User: The target is the biotin carboxyl carrier protein of acetyl-CoA carboxylase, from Pseudomonadota.

Target sequence: MSPLPGTFYRKPSPDSENFKNDGDSVEIDDVVGLAEVMKSFHEIKSTVSGGKIQFLIEDGDAIMPGQVIAEVE

Starting minibinder: RGRIILNMSDIINSMDDLDELREVFEEAVRIFREYVRAYAEGEDFDVTEEQIRAFAEFIIAMRRKIRRLRRRAQ

Computed backbone of the complex, before any changes:
């Protein structure tokens, strides 16, 4: 089965730490992950601030356009 | 309170090379066709109808940008 259009990563490289962990505070424009789409990598940045992030997907999970990555509360 | 959502328009907007965009578009269409084939053959497939629709919208958005870039090249 061919993969879905994108893959989510919590870290900038296999040897790095996660950009954010569950329960971390987040501000607007903080990088929270990477999206790999057709071998092209793009930073996923927070559009919200003033809360703690809870990821709804895991590192290496397939993602789709418009998918909710995380909630901030 | 809020949600962080994968914004595909930013990804598409970073691709300004018409040949690169066309290659990515063709690959995305090929993957979409493979999904339809696998579903029709009854293979295990854990993709929702909503995810399929979002994938189609991504393909449409890429085609729209390809058309726009071709017009600007005239």

Reply: All structures and binding effects here are computed predictions, not experimental measurements.

User: Does R3P hurt or help binding?

Reply: Neither, by prediction. Binder Pro3 still touches target Val68 but loses arginine's salt bridge to target Glu71, which appears dispensable. The starting design remains the parent.

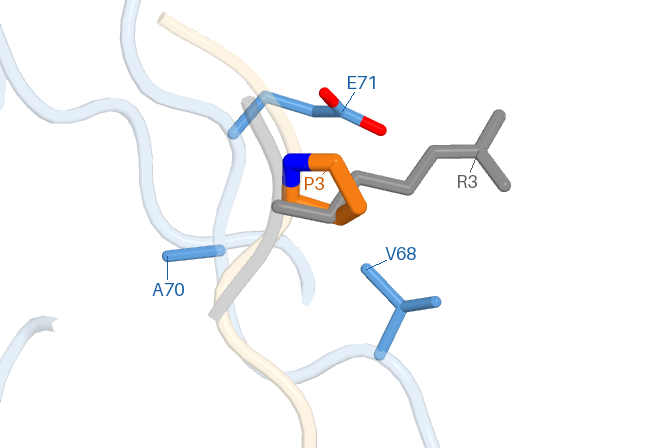
R3P beside target Val68, Ala70 and Glu71, with the old side chain gray, the new one orange and target residues blue. Here and below, any dashes link polar atoms that lie close in one sampled model; a bond that most other predictions lack is treated as absent in the text.

User: How does G2Y+A38P look?

Reply: Unremarkable, with predicted binding about unchanged. Binder Tyr2 keeps the strand's backbone hydrogen bond to target Val72 and adds contact with target Val48. Position 38, in the binder's second helix, makes no lasting contact either way. Neither substitution is kept.

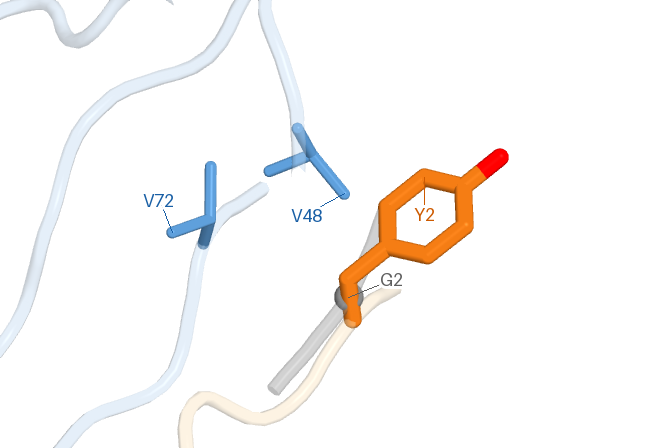
G2Y beside target Val48 and Val72.

User: Would you call M8L+D10P+Q51F a stronger or weaker binder?

Reply: Stronger, as modelled, and this candidate becomes the parent. In the binder's third helix, Phe51 lies against target Met64, Gly66 and Gln67, a stretch glutamine only grazes. In its first helix, Pro10 gains target His42, while Leu8 keeps target Pro65 but loses Val37. Added nonpolar packing may explain the gain, though no single substitution can be credited.

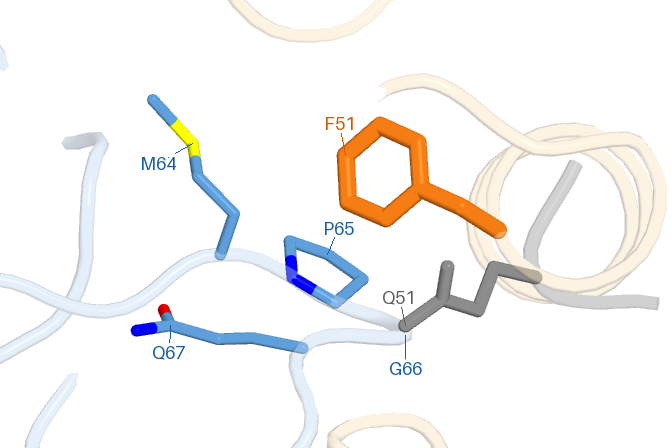
Q51F beside target Met64 through Gln67, with the old binder laid onto the new pose.

User: With I4Y+V24I, would the binder hold on more firmly?

Reply: No, less firmly, the prediction says, and no reliable pose emerges. The parent's Ile4 sits among target Val32, Ser46, Ile69, Ala70 and Val72, where tyrosine may be too bulky. Binder Val24 also meets the target, around Val37 and Met38, so either substitution could be responsible.

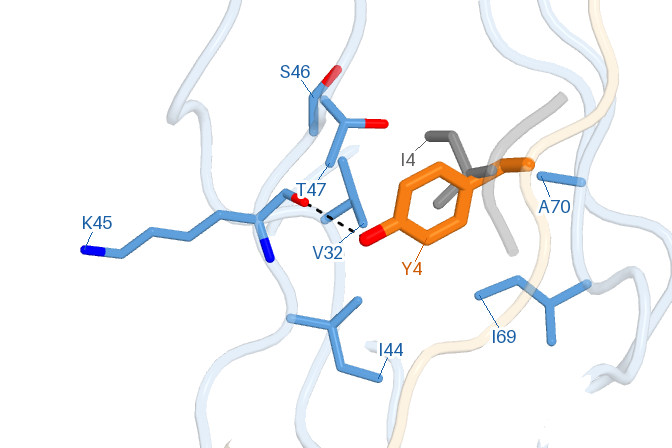
I4Y beside target Val32, Ser46, Ile69 and Ala70.

User: In what direction, if any, does P10Q move binding?

Reply: Downward, by prediction. The parent's Pro10 rests against target His42, while this candidate cannot be placed with confidence. Proline's compact ring may suit that contact or steady the first helix better than flexible glutamine.

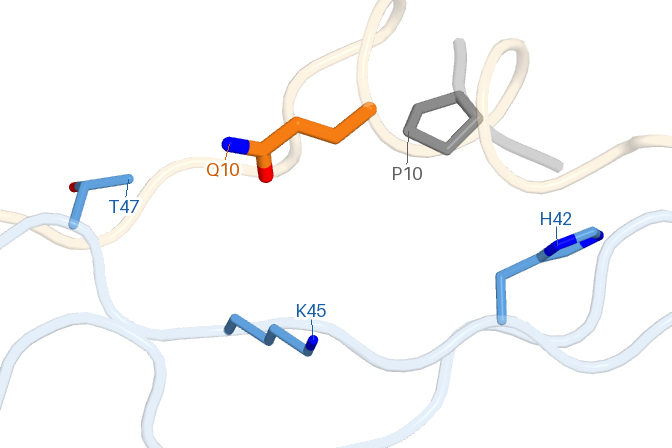
P10Q beside target His42, Lys45 and Thr47.

User: Would dropping F55M from the panel mean missing a better binder?

Reply: No, predicted binding declines. Binder Phe55, in the third helix, meets target Pro65, and aromatic rings often pair well with proline. Losing that pairing may matter, but the candidate's pose is too uncertain to tell.

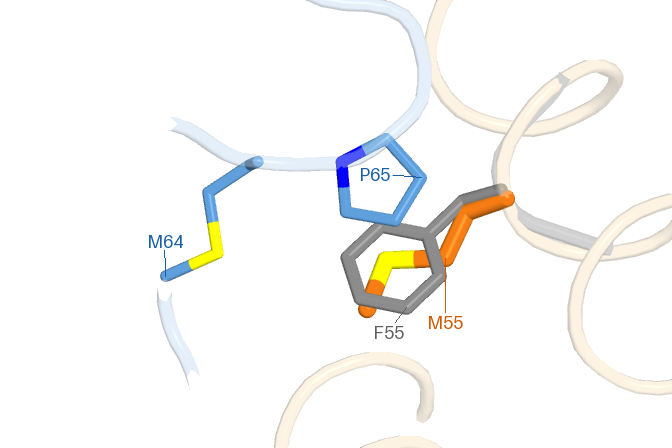
F55M beside target Met64 and Pro65, with the candidate laid onto the parent's pose.

User: Say whether E27R+F55V hurts or helps.

Reply: Neither, as computed, so the parent stays. Binder Arg27 keeps contact with target Pro3 but loses the hydrogen bond to target Ser2. Binder Val55 only brushes target Pro65, though new contacts elsewhere with target Val37, Met38 and Met64 may compensate. A ring at 55 is therefore not always required.

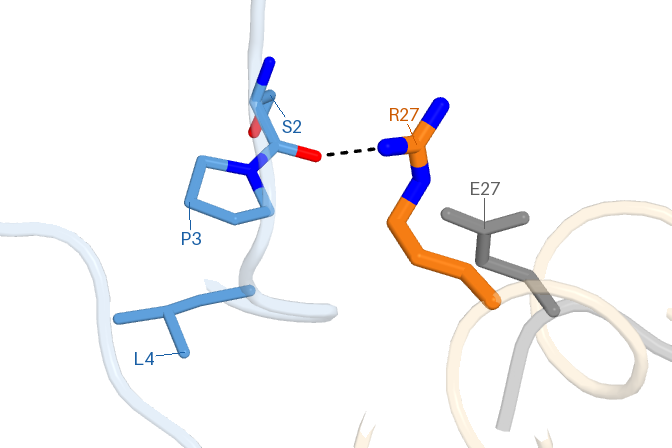
E27R beside target Ser2, Pro3 and Leu4.

User: How does R1K+E23Q look for binding?

Reply: Much like the parent in the predictions, and it is not kept. Binder Lys1 still touches target Val72 and Glu73 but loses hydrogen bonds to the target backbone at Gly50 and Val72. Binder position 23 stays marginal, skimming target Met38.

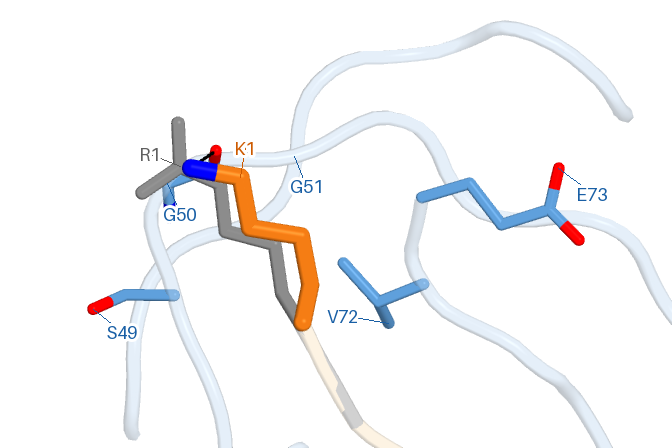
R1K beside target Gly50, Val72 and Glu73.

User: Does E23M+F51T+F58M make a stronger or weaker binder?

Reply: Weaker, by prediction. The binder's small Thr51 scarcely reaches the target's Met64 loop, which phenylalanine covers. Binder Met58 keeps target Pro65 and adds Leu4, while binder Met23 has no stable contact. Lost loop coverage is a plausible cause, though it is not isolated.

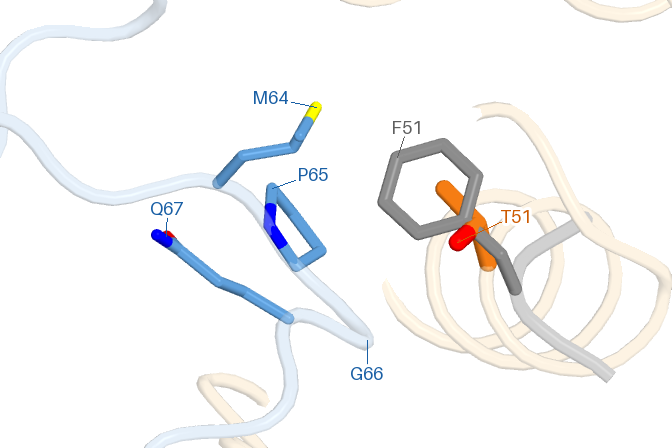
F51T beside target Met64 through Gln67.

User: Would L6N give a firmer hold?

Reply: No, the modelled hold is about as firm, and the parent stays. In the loop after the binder's strand, Asn6 keeps contact with target Ile63 and backbone bonds to target Gly66 and Gln67. It trades target Ile44 for a hydrogen bond to target Met64's backbone, suggesting that leucine's hydrophobic bulk is optional.

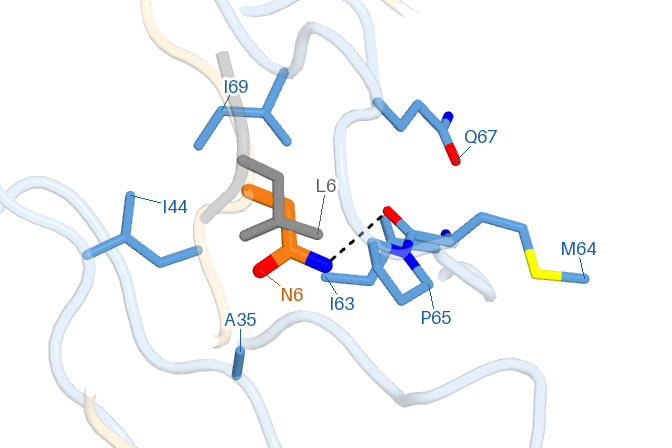
L6N beside target Ile44, Ile63, Met64 and Gln67.

User: Which way, if any, does E27Y move binding?

Reply: Predicted binding stays put, as does the parent. Binder Glu27 hydrogen-bonds to target Ser2, whereas tyrosine bonds to target Pro3's backbone and lies against Leu4 and Pro5. Binder Val24 meanwhile loses target Pro3 and Leu4, perhaps cancelling the gain.

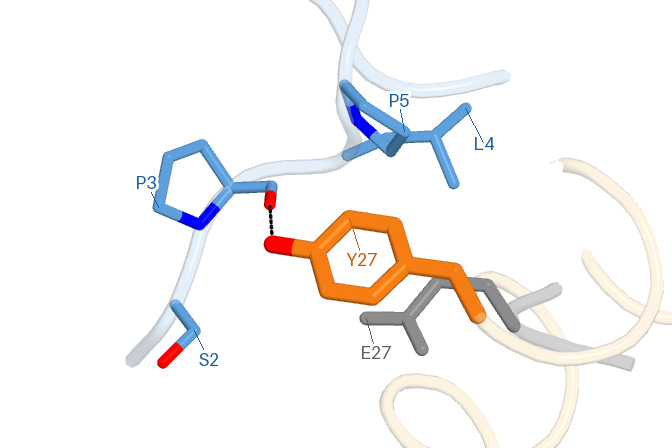
E27Y beside target Ser2 through Pro5.

User: If I leave out E23M+A28E+Y35M, do I miss a better binder?

Reply: No, binding is expected to decline, with no dependable pose. In the parent, all three second-helix positions only graze the target. Binder Glu28 might put a charge beside nonpolar target Leu4, but the contacts do not settle the cause.

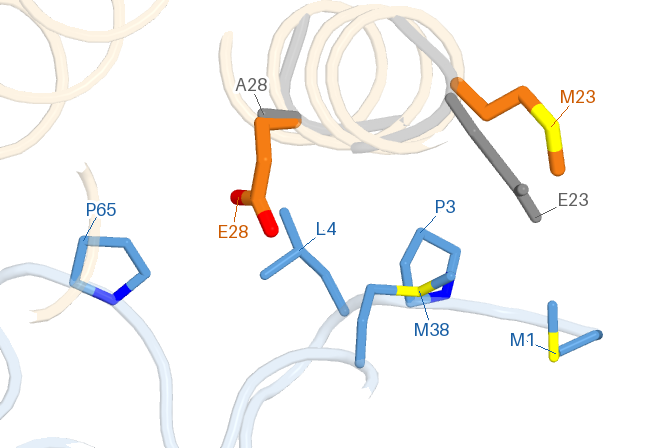
A28E+E23M beside target Pro3, Leu4 and Met38, with the candidate laid onto the parent's pose.

User: Does I4Y+E20W help or hurt?

Reply: It hurts greatly in the prediction, leaving the pose unresolved. The parent's Glu20 touches target Met38, and its Ile4 sits in the hydrophobic patch around target Ile69 and Val72. Both Tyr4 candidates fare worse, which suggests crowding, although neither tests tyrosine alone.

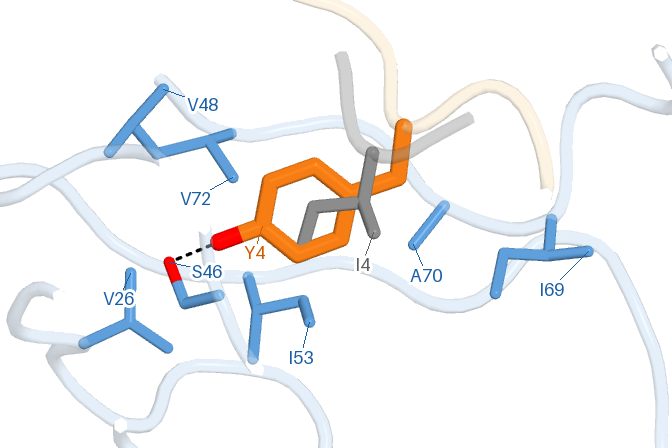
I4Y beside target Ser46, Ile53, Ile69 and Val72.

User: How does E20I+F51Y+A54V look?

Reply: Poor; modelled binding deteriorates. Binder Ile20 loses target Met38. Binder Tyr51 keeps target Met64 but exchanges Gly66 and Gln67 for Pro3, while binder Val54 meets target Met64 and Pro65. The larger side chains may shift the third helix along this loop.

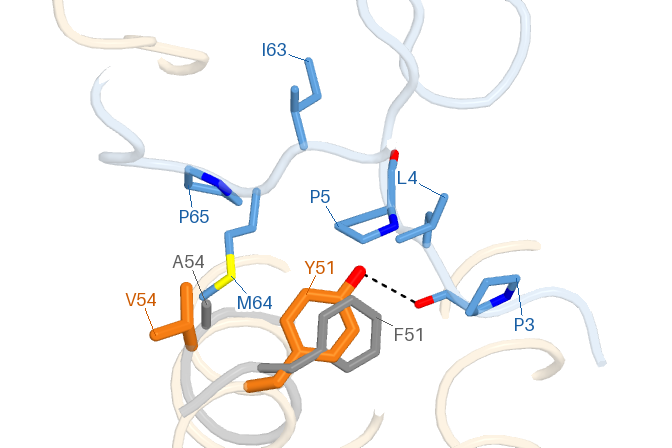
F51Y+A54V beside target Pro3, Met64 and Pro65, with the old binder laid onto the new pose.

User: Is I5L+L6R+M15A stronger or weaker?

Reply: Far weaker, by prediction, with no trustworthy pose. The parent's Ile5 touches target Gly66, its Leu6 meets target Ile44 and Ile63, and its Met15 makes only glancing contact. A long, charged arginine may fit badly between those isoleucines, though the other substitutions could contribute.

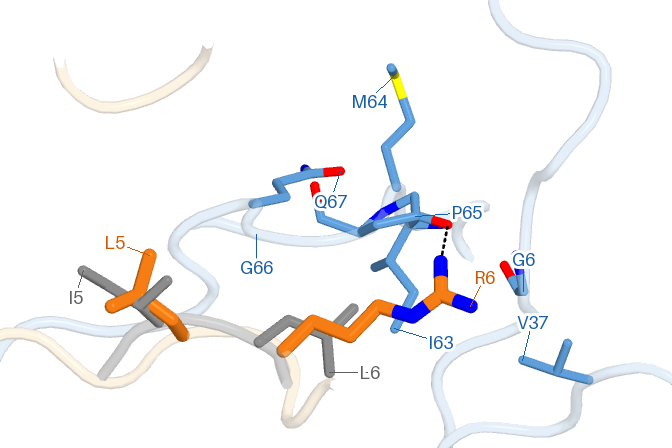
L6R+I5L beside target Ile63 through Gln67.

User: With L6A+E20D, would the binder grip more firmly?

Reply: Yes, far more firmly as computed, and this becomes the parent. Binder Ala6 gives up target Ile44 and Ile63 but keeps its backbone bonds to target Gly66 and Gln67. Binder Asp20 still touches target Met38. Elsewhere, binder Ile11 gains target Ala35, binder Met15 settles against target Met38, and binder Arg1 forms a salt bridge with target Glu73. Smaller side chains may let the binder seat better, but their separate effects are unknown.

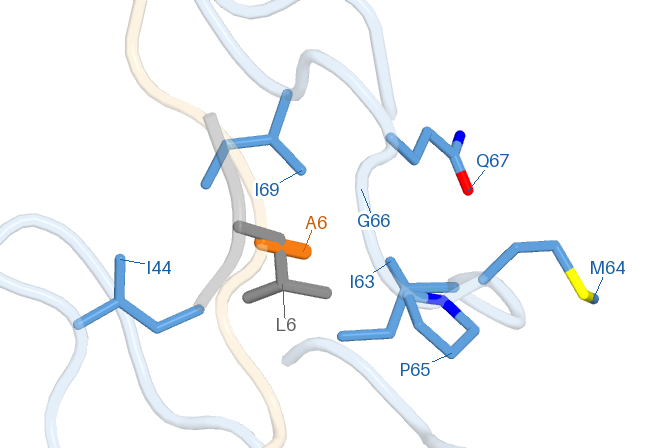
L6A beside target Ile44, Ile63, Gly66 and Gln67.

User: In what direction, if any, does R1S shift binding?

Reply: Upward, by prediction, and Ser1 is carried forward. At the binder's tip, serine keeps contact with target Glu73 but loses arginine's salt bridges to target Glu71 and Glu73. Binder Glu23 gains target Met38, but the contacts do not clearly explain the improvement.

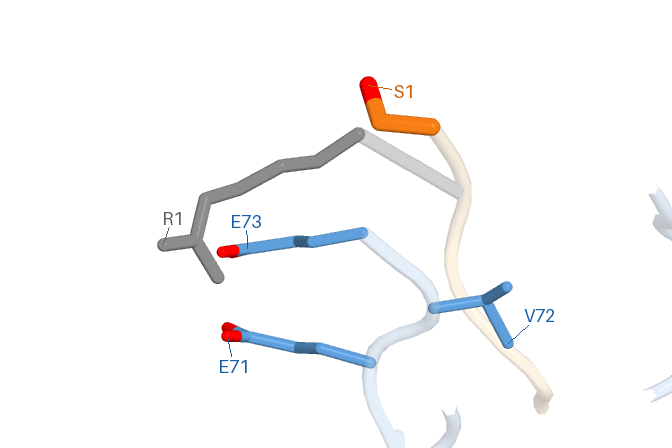
R1S beside target Glu71, Val72 and Glu73.

User: Would skipping G2Q+E27M mean missing a better binder?

Reply: No, computed binding declines. Binder Gln2 adds target Val48 and a hydrogen bond to target Ser49's backbone, and binder Met27 adds target Pro3. However, binder Ile4 loses target Ala70, and binder Glu23 loses target Leu4 and Met38, which may outweigh those gains.

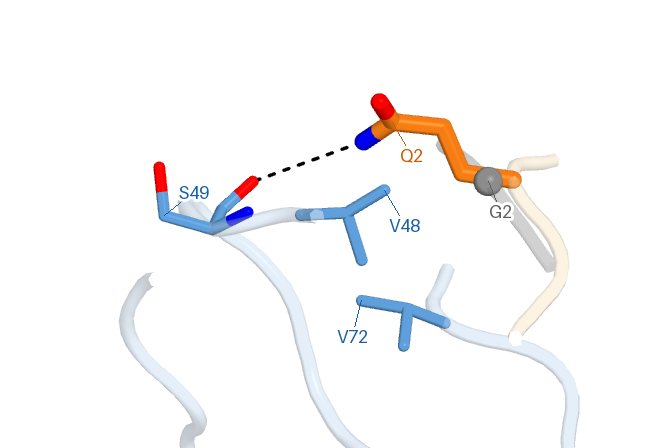
G2Q beside target Val48, Ser49 and Val72.

User: Which design is best overall?

Reply: The one carrying R1S+L6A+M8L+D10P+E20D+Q51F. It is predicted to bind far better than the start, with a confidently modelled interface.

Its sequence: SGRIIANLSPIINSMDDLDDLREVFEEAVRIFREYVRAYAEGEDFDVTEEFIRAFAEFIIAMRRKIRRLRRRAQ

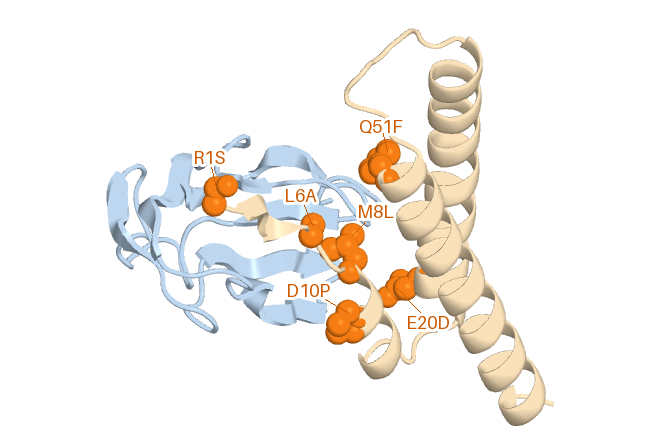
The final complex, with the target pale blue, the binder pale orange and side chains that differ from the start as orange spheres.

User: What does this target want from a binder?

Reply: The predictions favor backbone pairing from binder positions 2, 4 and 6 to the target stretch from Gly66 to Val72, with the binder's branched Ile4 in the adjoining hydrophobic patch. The best design has small residues around it: Ser1, Gly2 and Ala6. Salt bridges from binder positions 1 and 3 appear unnecessary.

On the helices, they favor mostly nonpolar packing: binder Pro10 on target His42, binder Ile11 and Val24 around target Val37, and binder Leu8, Phe51, Phe55 and Phe58 over the target loop containing Met64 and Pro65. Binder position 20 reaches target Met38 as either acidic residue.

They disfavor binder Gln10 and Met55, each tested alone, and less certainly Tyr4, Arg6, Thr51 and Tyr51, seen only in combinations. Extra contacts from larger side chains at binder positions 2 and 27 bring no predicted gain.